The target is a bacterial DUF192 domain-containing protein.

Target sequence: MVGTSGDYLVAFNRSRQREIAAKVLKAEDYQSRSQGLLGKGAMDPQEGLWIIPCPMIHTFFMKFAIDVLFLNRDLKVVRVMENLRPWRLSPWVFKAHSVLELAAGTVGGLTCVGDQIEIR

Starting binder sequence: MKFFFFHRLYFFFPPKGKKSKKEQLYDFFEIMYDYIVELLKNSENKEEDLDKMLEAFREVVERFLKENGIPDDEEMEEKLEEVERRLREFLRQ

A model of the two together, with the target as the first chain:
Amino acid sequence: MVGTSGDYLVAFNRSRQREIAAKVLKAEDYQSRSQGLLGKGAMDPQEGLWIIPCPMIHTFFMKFAIDVLFLNRDLKVVRVMENLRPWRLSPWVFKAHSVLELAAGTVGGLTCVGDQIEIR
Amino acid sequence: MKFFFFHRLYFFFPPKGKKSKKEQLYDFFEIMYDYIVELLKNSENKEEDLDKMLEAFREVVERFLKENGIPDDEEMEEKLEEVERRLREFLRQ
Repeated sequence: MVGTSGDYLVAFNRSRQREIAAKVLKAEDYQSRSQGLLGKGAMDPQEGLWIIPCPMIHTFFMKFAIDVLFLNRDLKVVRVMENLRPWRLSPWVFKAHSVLELAAGTVGGLTCVGDQIEIR
Repeated sequence: MKFFFFHRLYFFFPPKGKKSKKEQLYDFFEIMYDYIVELLKNSENKEEDLDKMLEAFREVVERFLKENGIPDDEEMEEKLEEVERRLREFLRQ
């Protein structure tokens, strides 16, 4: 599965009326959640990985930094981490149900805790 | 290379009943032991990678203790040292 329009979701910030990323893949089975972003050399600005369920992530073995949105079951942002570098472990975010991993710089201070996200 | 149960931590956050924050942290130690062992199986520089993982793990634990008002006492340090010792022992096998 690669780059087809039928396979991508769009992440949109309803609170700010702003598109976050247009090439979002959903990771919800054990294999895809386990793989995450491992093996990638870089992440394009429109790319995203929505991992569900997921309350905690790590960047062990990664080669680039990412931006991360932690989302509750209603897809409201409960935690934002910008420029999470390789070889880190995220906080344990009890209220999160999923995460949206984005290219570093994508959040840019424009998506905040409490914002309502849509991923479709 | 394949990382088994990469995000399985969500499976252990309370499905039923309530544990104290300290008890949740101790459960987390066992989950992290199992997970780091799986990650190390695919590491080309096992000692160096383990050092980096343990540093990240300690940072998360310290933050959790601070945020939840849990003292970083001798018992806590002993459990952290035990996890590290078990992981180093795994590497020697």

All structures and binding effects described here are computed, not measured.

## Candidate 1

Claim: the F28Y, A56T, E59Q variant is a better predicted binder than the starting design, our first reference. Agree or disagree?

Prediction: Disagree; it binds far worse, with no reliable pose. In the reference, binder Phe28 (helix 1) rests on target Met56 and Trp92. In helix 2, Ala56 fits against target Phe60 and Arg88, and Glu59 forms a salt bridge with that arginine. Crowding and lost charge pairing may both contribute.

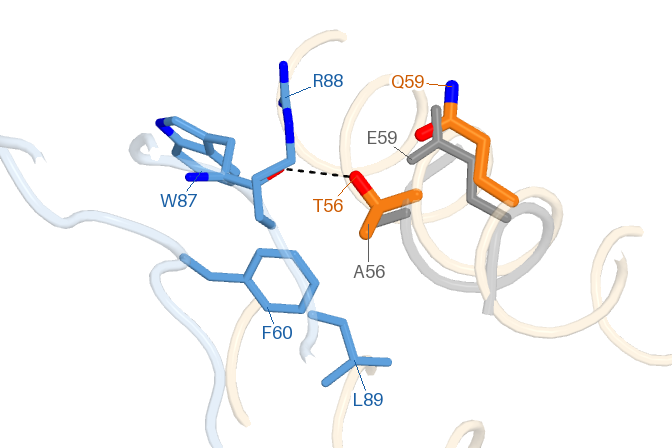
A56T and E59Q near target Phe60, Trp87, Arg88 and Leu89, with old side chains gray, new ones orange and target residues blue. Dashes in these pictures mark polar contacts in a single prediction; the text counts only contacts that most of the models share.

## Candidate 2

Is the F4L, K52E variant predicted to be the better binder here?

Prediction: No, far worse, and its placement is uncertain. Binder Phe4, in the N-terminal loop, only grazes target Ser34, while Lys52 (helix 2) lies against target Trp87. Glutamate may suit that aromatic face less well than lysine.

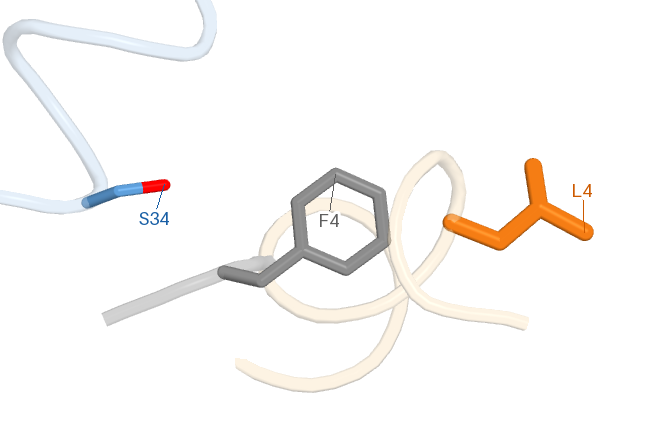
F4L near target Ser34, overlaid on the reference pose.

## Candidate 3

Are F4P and Y35L tolerated without loss of predicted affinity?

Prediction: Yes, and affinity even improves. Binder Pro4 makes no lasting contact. In helix 1, Leu35 only brushes target His58, giving up tyrosine's packing and hydrogen bond, so the contacts do not explain the gain. This becomes the reference.

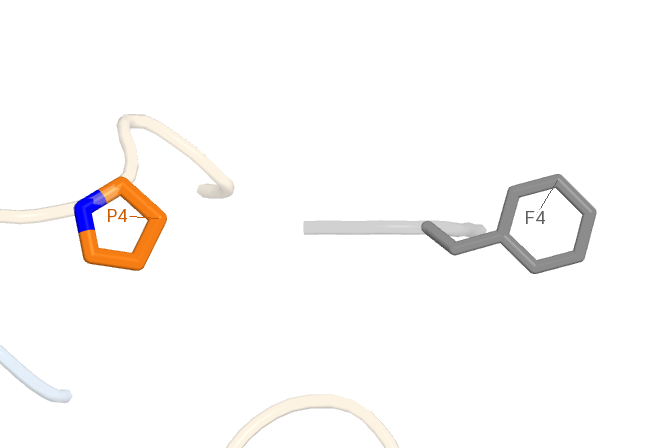
F4P, with no target residue near enough to draw.

## Candidate 4

Indicate whether L9F, D49E and R63L together raise, lower or preserve predicted binding.

Prediction: They lower it sharply. Binder loop residue Leu9 touches target Met56, but the bulkier Phe9 does not, a possible cause. In helix 2, Glu49 keeps aspartate's contacts with target Phe61 and Trp87, and Leu63 settles on target Pro91, which arginine only skims.

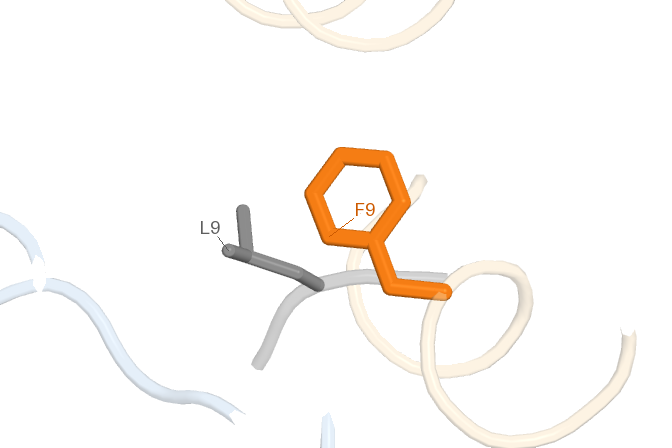
L9F, with no target residue within drawing range.

## Candidate 5

Do F6Y, F13L and L39R reduce predicted binding?

Prediction: Yes, greatly, leaving no dependable pose. In the reference loop, binder Phe6 has a backbone hydrogen bond to target His58, and Phe13 meets target Pro55. Binder Leu39 (helix 1) sits on target Phe60 and Phe61, a greasy patch likely to disfavor charged arginine.

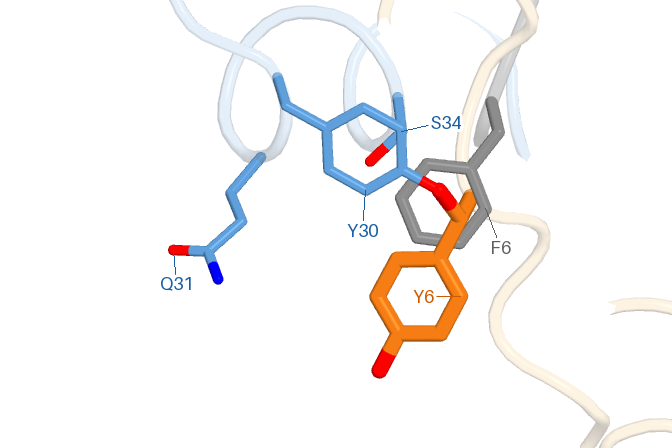
F6Y near target Tyr30, Gln31 and Ser34.

## Candidate 6

Claim: the Q24L, N42G, R58Y variant is a better predicted binder than the reference. Agree or disagree?

Prediction: Agree, it binds better and becomes the reference. Binder Leu24 (helix 1) packs against target Trp92 and Phe94, which glutamine scarcely reaches, plausibly because a nonpolar chain suits these rings. Binder positions 42 and 58 stay off the target. The pose shifts, bringing binder Lys21 onto target Phe94 and binder Leu35 onto target His58.

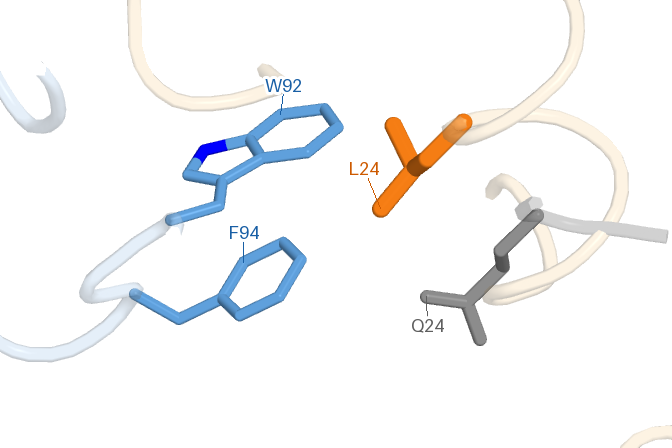
Q24L beside target Trp92 and Phe94.

## Candidate 7

Is the F12G, F13A, L35K variant predicted to be the better binder here?

Prediction: No, worse. The binder repositions, Ala13 loses phenylalanine's light touch on target Pro55 and Trp92, and Lys35 leaves target His58. Binder position 12 has no steady contact either way. Reduced nonpolar coverage may explain the decline.

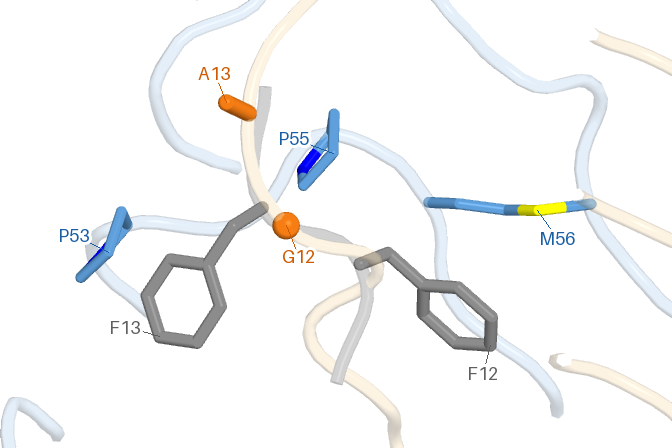
F13A and F12G near target Pro53, Pro55 and Met56.

## Candidate 8

Are F12Y, L39E and E59S tolerated without loss of predicted affinity?

Prediction: No, much affinity is lost, and no clear pose emerges. Binder Phe12 has no contact to lose, but Glu39 brings charge to target Phe60 and Phe61, and Ser59 cannot form the salt bridge to target Arg88. Either could be costly.

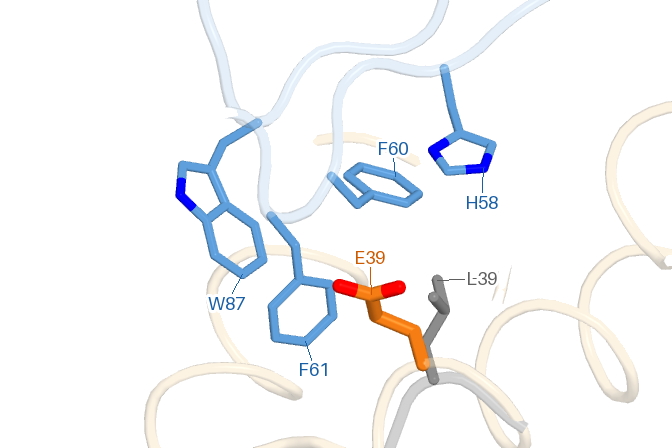
L39E overlaid on the reference pose near target His58, Phe60, Phe61 and Trp87.

## Candidate 9

Indicate whether R8Q, D49S and E59K together raise, lower or preserve predicted binding.

Prediction: They lower it. Binder loop residue Arg8 packs on target Leu38 and pairs with target Glu101, whereas Gln8 merely grazes target Arg33. Binder Lys59 abandons the like-charged target Arg88. Two lost salt bridges probably outweigh Ser49 retaining its contacts and binder Phe11 reaching target Trp92.

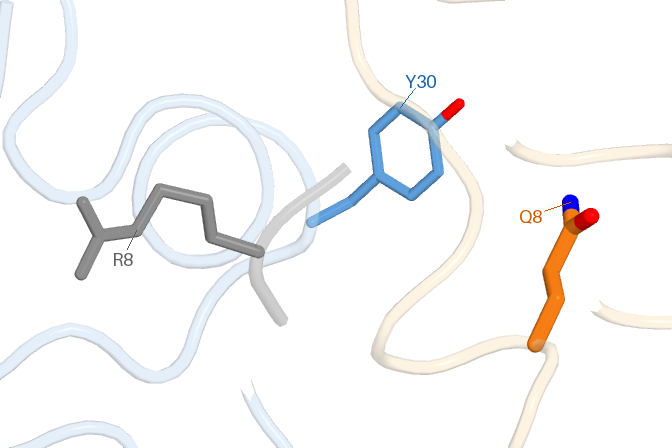
R8Q near target Tyr30.

## Candidate 10

Do D49W, A56W and R63W reduce predicted binding?

Prediction: Yes, severely, and the binder cannot be placed reliably. All three lie in helix 2, where binder Asp49 meets target Phe61 and Trp87 and Arg63 is free. Tryptophan may be too large for binder Ala56's spot against target Phe60 and Arg88.

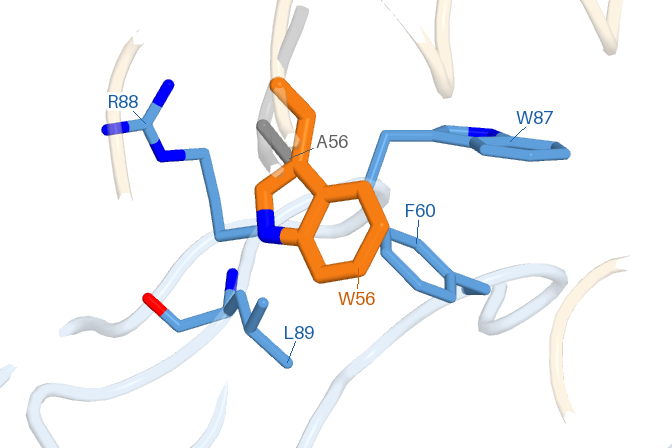
A56W overlaid on the reference pose near target Phe60, Trp87, Arg88 and Leu89.

## Candidate 11

Claim: the F6I, R8S, F28Y variant is a better predicted binder than the reference. Agree or disagree?

Prediction: Disagree; it binds worse. Binder Ile6 gains backbone hydrogen bonds to target Ser34 and His58, and Ser8 one to target Arg33. However, the salt bridge to target Glu101 goes, as does binder Ser43's contact with target Phe61. Binder Tyr28 keeps both of phenylalanine's partners, though its hydroxyl might be unwelcome there.

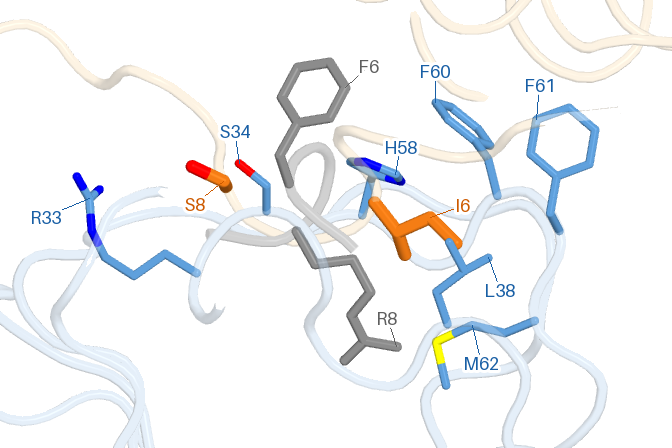
R8S and F6I near target Arg33, Ser34, Leu38 and His58.

## Candidate 12

Is the L9I, F12L, K21M variant predicted to be the better binder here?

Prediction: No, comparable, so the reference stays. Binder Ile9 trades faint contacts with target Tyr30 and Ser34 for packing on target Met56, and position 12 remains free. Binder Met21 (helix 1) rests on target Phe94 as lysine does, suggesting that either long chain serves.

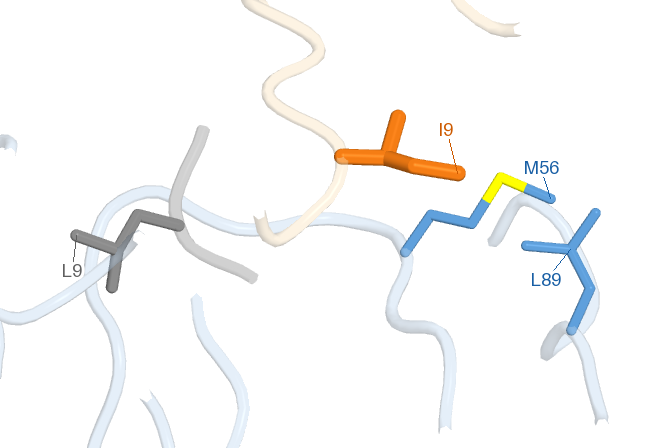
L9I near target Met56 and Leu89.

## Candidate 13

Are F6W, L9V and A56L tolerated without loss of predicted affinity?

Prediction: No, affinity falls steeply, with no trustworthy pose. Binder Phe6 and Leu9 contribute little contact in the reference. This is another enlargement of binder Ala56 accompanied by a lost pose, suggesting limited room beside target Phe60 and Arg88.

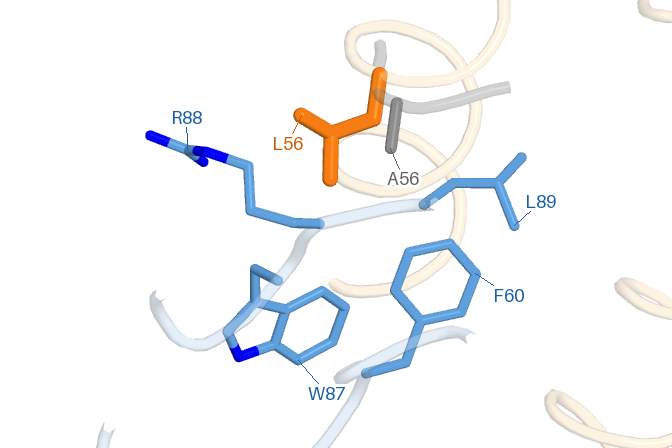
A56L near target Phe60, Trp87, Arg88 and Leu89.

## Candidate 14

Indicate whether M1I, K21M and F28V together raise, lower or preserve predicted binding.

Prediction: They lower it. In a shifted pose, the previously free binder position 1 engages target Ser34, Leu38 and His58, and Met21 stays on target Phe94. Binder Val28 keeps target Trp92 but loses Met56, probably being too short to span both.

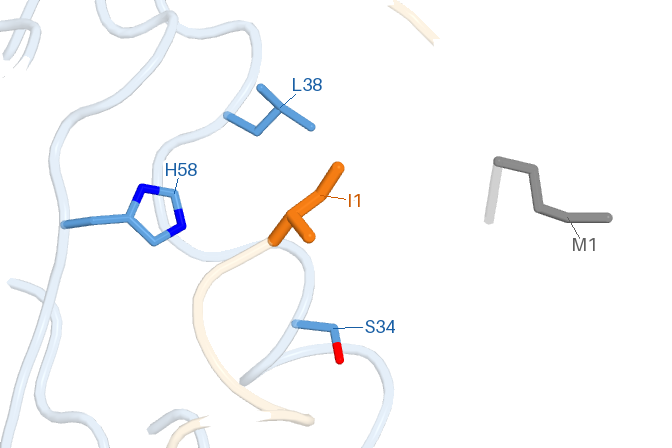
M1I near target Ser34, Leu38 and His58.

## Candidate 15

Do F6Y, F11L and K16Y reduce predicted binding?

Prediction: No, they increase it, giving a new reference. None of these loop positions has steady contact beforehand. With the pose shifted, binder Tyr16 packs on target Trp92 and Phe94 and hydrogen-bonds to Trp92, using both ring and polar character. Binder Tyr6 meets target Ser34 and Gln35, Phe13 gains target Met56, and Leu11 stays free. The tyrosines plausibly share the credit.

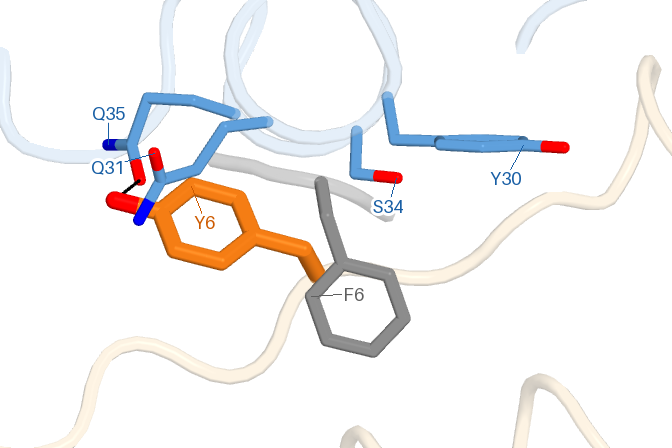
F6Y near target Tyr30, Gln31, Ser34 and Gln35.

## Candidate 16

Claim: the Y6I, K52R, F64L variant is a better predicted binder than the reference. Agree or disagree?

Prediction: Disagree; it binds far worse. Binder Phe64 (helix 2) covers target Trp92 and Phe94, but Leu64 misses both, and Tyr16 loses them too as the pose moves. Binder Ile6 disengages, while Arg52 stays on target Trp87. The disrupted aromatic cluster is a likely cause.

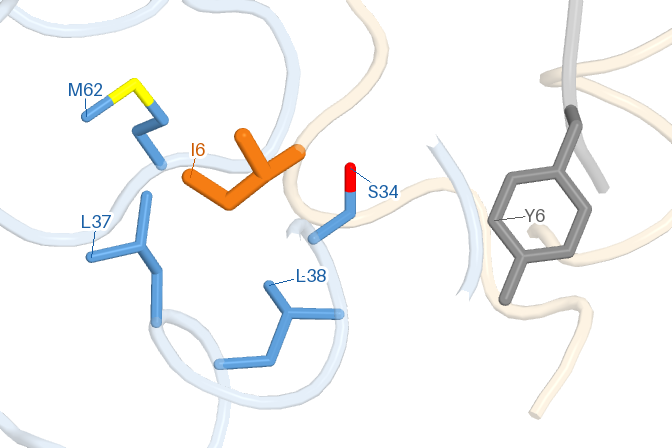
Y6I near target Ser34, Leu37, Leu38 and Met62.

## Candidate 17

Is the M1A, Y6D, K52R variant predicted to be the better binder here?

Prediction: No, about equal, and the reference stays. The pose shifts: binder Ala1 grazes target Asp7, Asp6 keeps target Ser34 but not Gln35, and Tyr10 leaves target Arg33. Binder Arg52 again lies on target Trp87. Position 6 apparently needs no ring, and position 52 seems to accept either positive side chain.

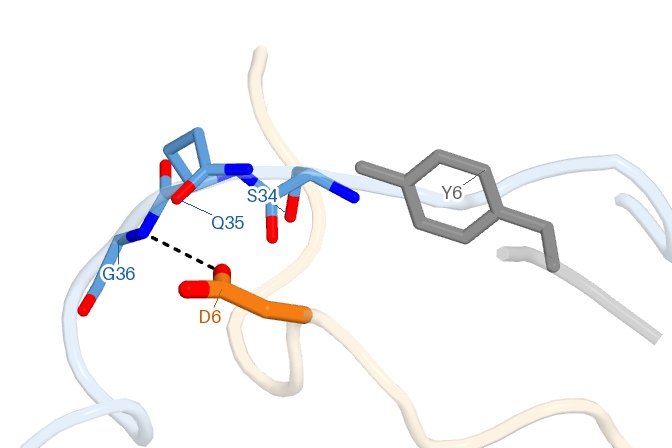
Y6D near target Ser34, Gln35 and Gly36.

## Candidate 18

Are F28N, M53E and F64Y tolerated without loss of predicted affinity?

Prediction: No, affinity drops heavily, and the pose is unresolved. Each change adds polarity at a nonpolar contact: binder Phe28 and Phe64 both touch target Trp92, and binder Met53 (helix 2) lies on target Phe60 and Trp87. Burying polar groups there is probably unfavorable.

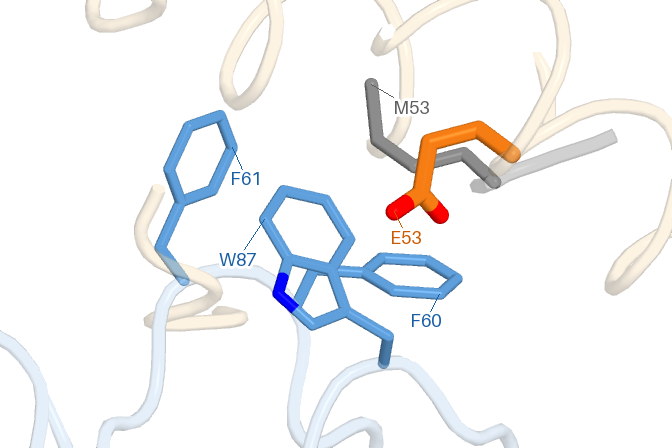
M53E overlaid on the reference pose near target Phe60, Phe61 and Trp87.

## Candidate 19

Indicate whether Y6F, F28M and F64L together raise, lower or preserve predicted binding.

Prediction: They lower it greatly. Binder Met28 keeps only target Met56, Leu64 keeps only target Trp92, and Tyr16 loses its hydrogen bond. The shifted pose moves binder Phe6 onto target Arg33 and Cys54, but such new loop contacts apparently cannot replace the two helix rings.

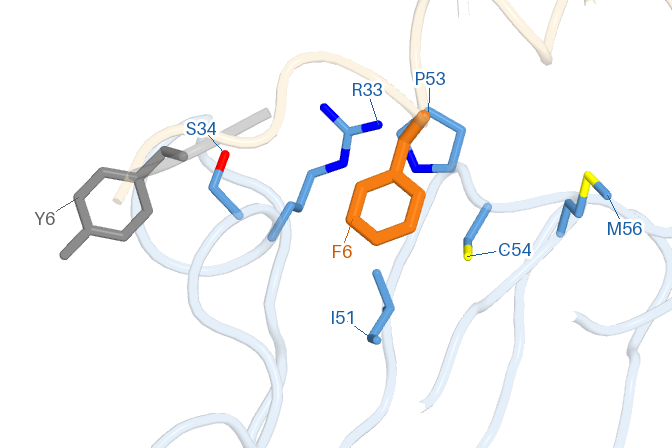
Y6F near target Arg33, Ser34, Ile51, Pro53, Cys54 and Met56.

## What the predictions favor

The best design is candidate 15, carrying F4P, F6Y, F11L, K16Y, Q24L, Y35L, N42G and R58Y. It is predicted to bind far better than the start, with a confidently modelled interface.

Final binder sequence: MKFPFYHRLYLFFPPYGKKSKKELLYDFFEIMYDLIVELLKGSENKEEDLDKMLEAFYEVVERFLKENGIPDDEEMEEKLEEVERRLREFLRQ

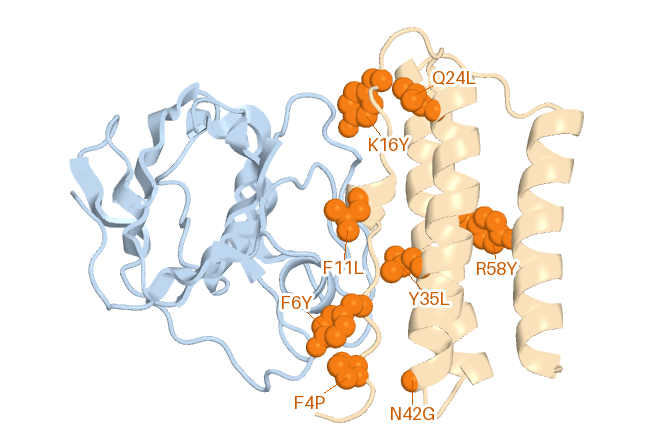
The final complex, with the target pale blue, the binder pale orange and changed side chains as orange spheres.

Because changes come in groups, individual preferences are inferences. The predictions favor surrounding target Trp92 and Phe94 with binder Tyr16, Leu24 and Phe64, with Phe28 spanning target Trp92 and Met56. Around target Phe60, Phe61 and Trp87, they favor nonpolar binder Leu39 and Met53, with lysine or arginine at 52. Beside target Arg88, they favor a small Ala56 and an acidic Glu59.

In the binder loop, Tyr10 reaches target Arg33, Ile51 and Cys54, and Phe13 covers target Pro55, Met56 and Trp92, while positions 1, 6 and 12 appear more forgiving. The predictions argue against charge at binder positions 39 and 53, glutamate at 52, bulk at 56, removing the acid at 59, and replacing the phenylalanines at 28 and 64.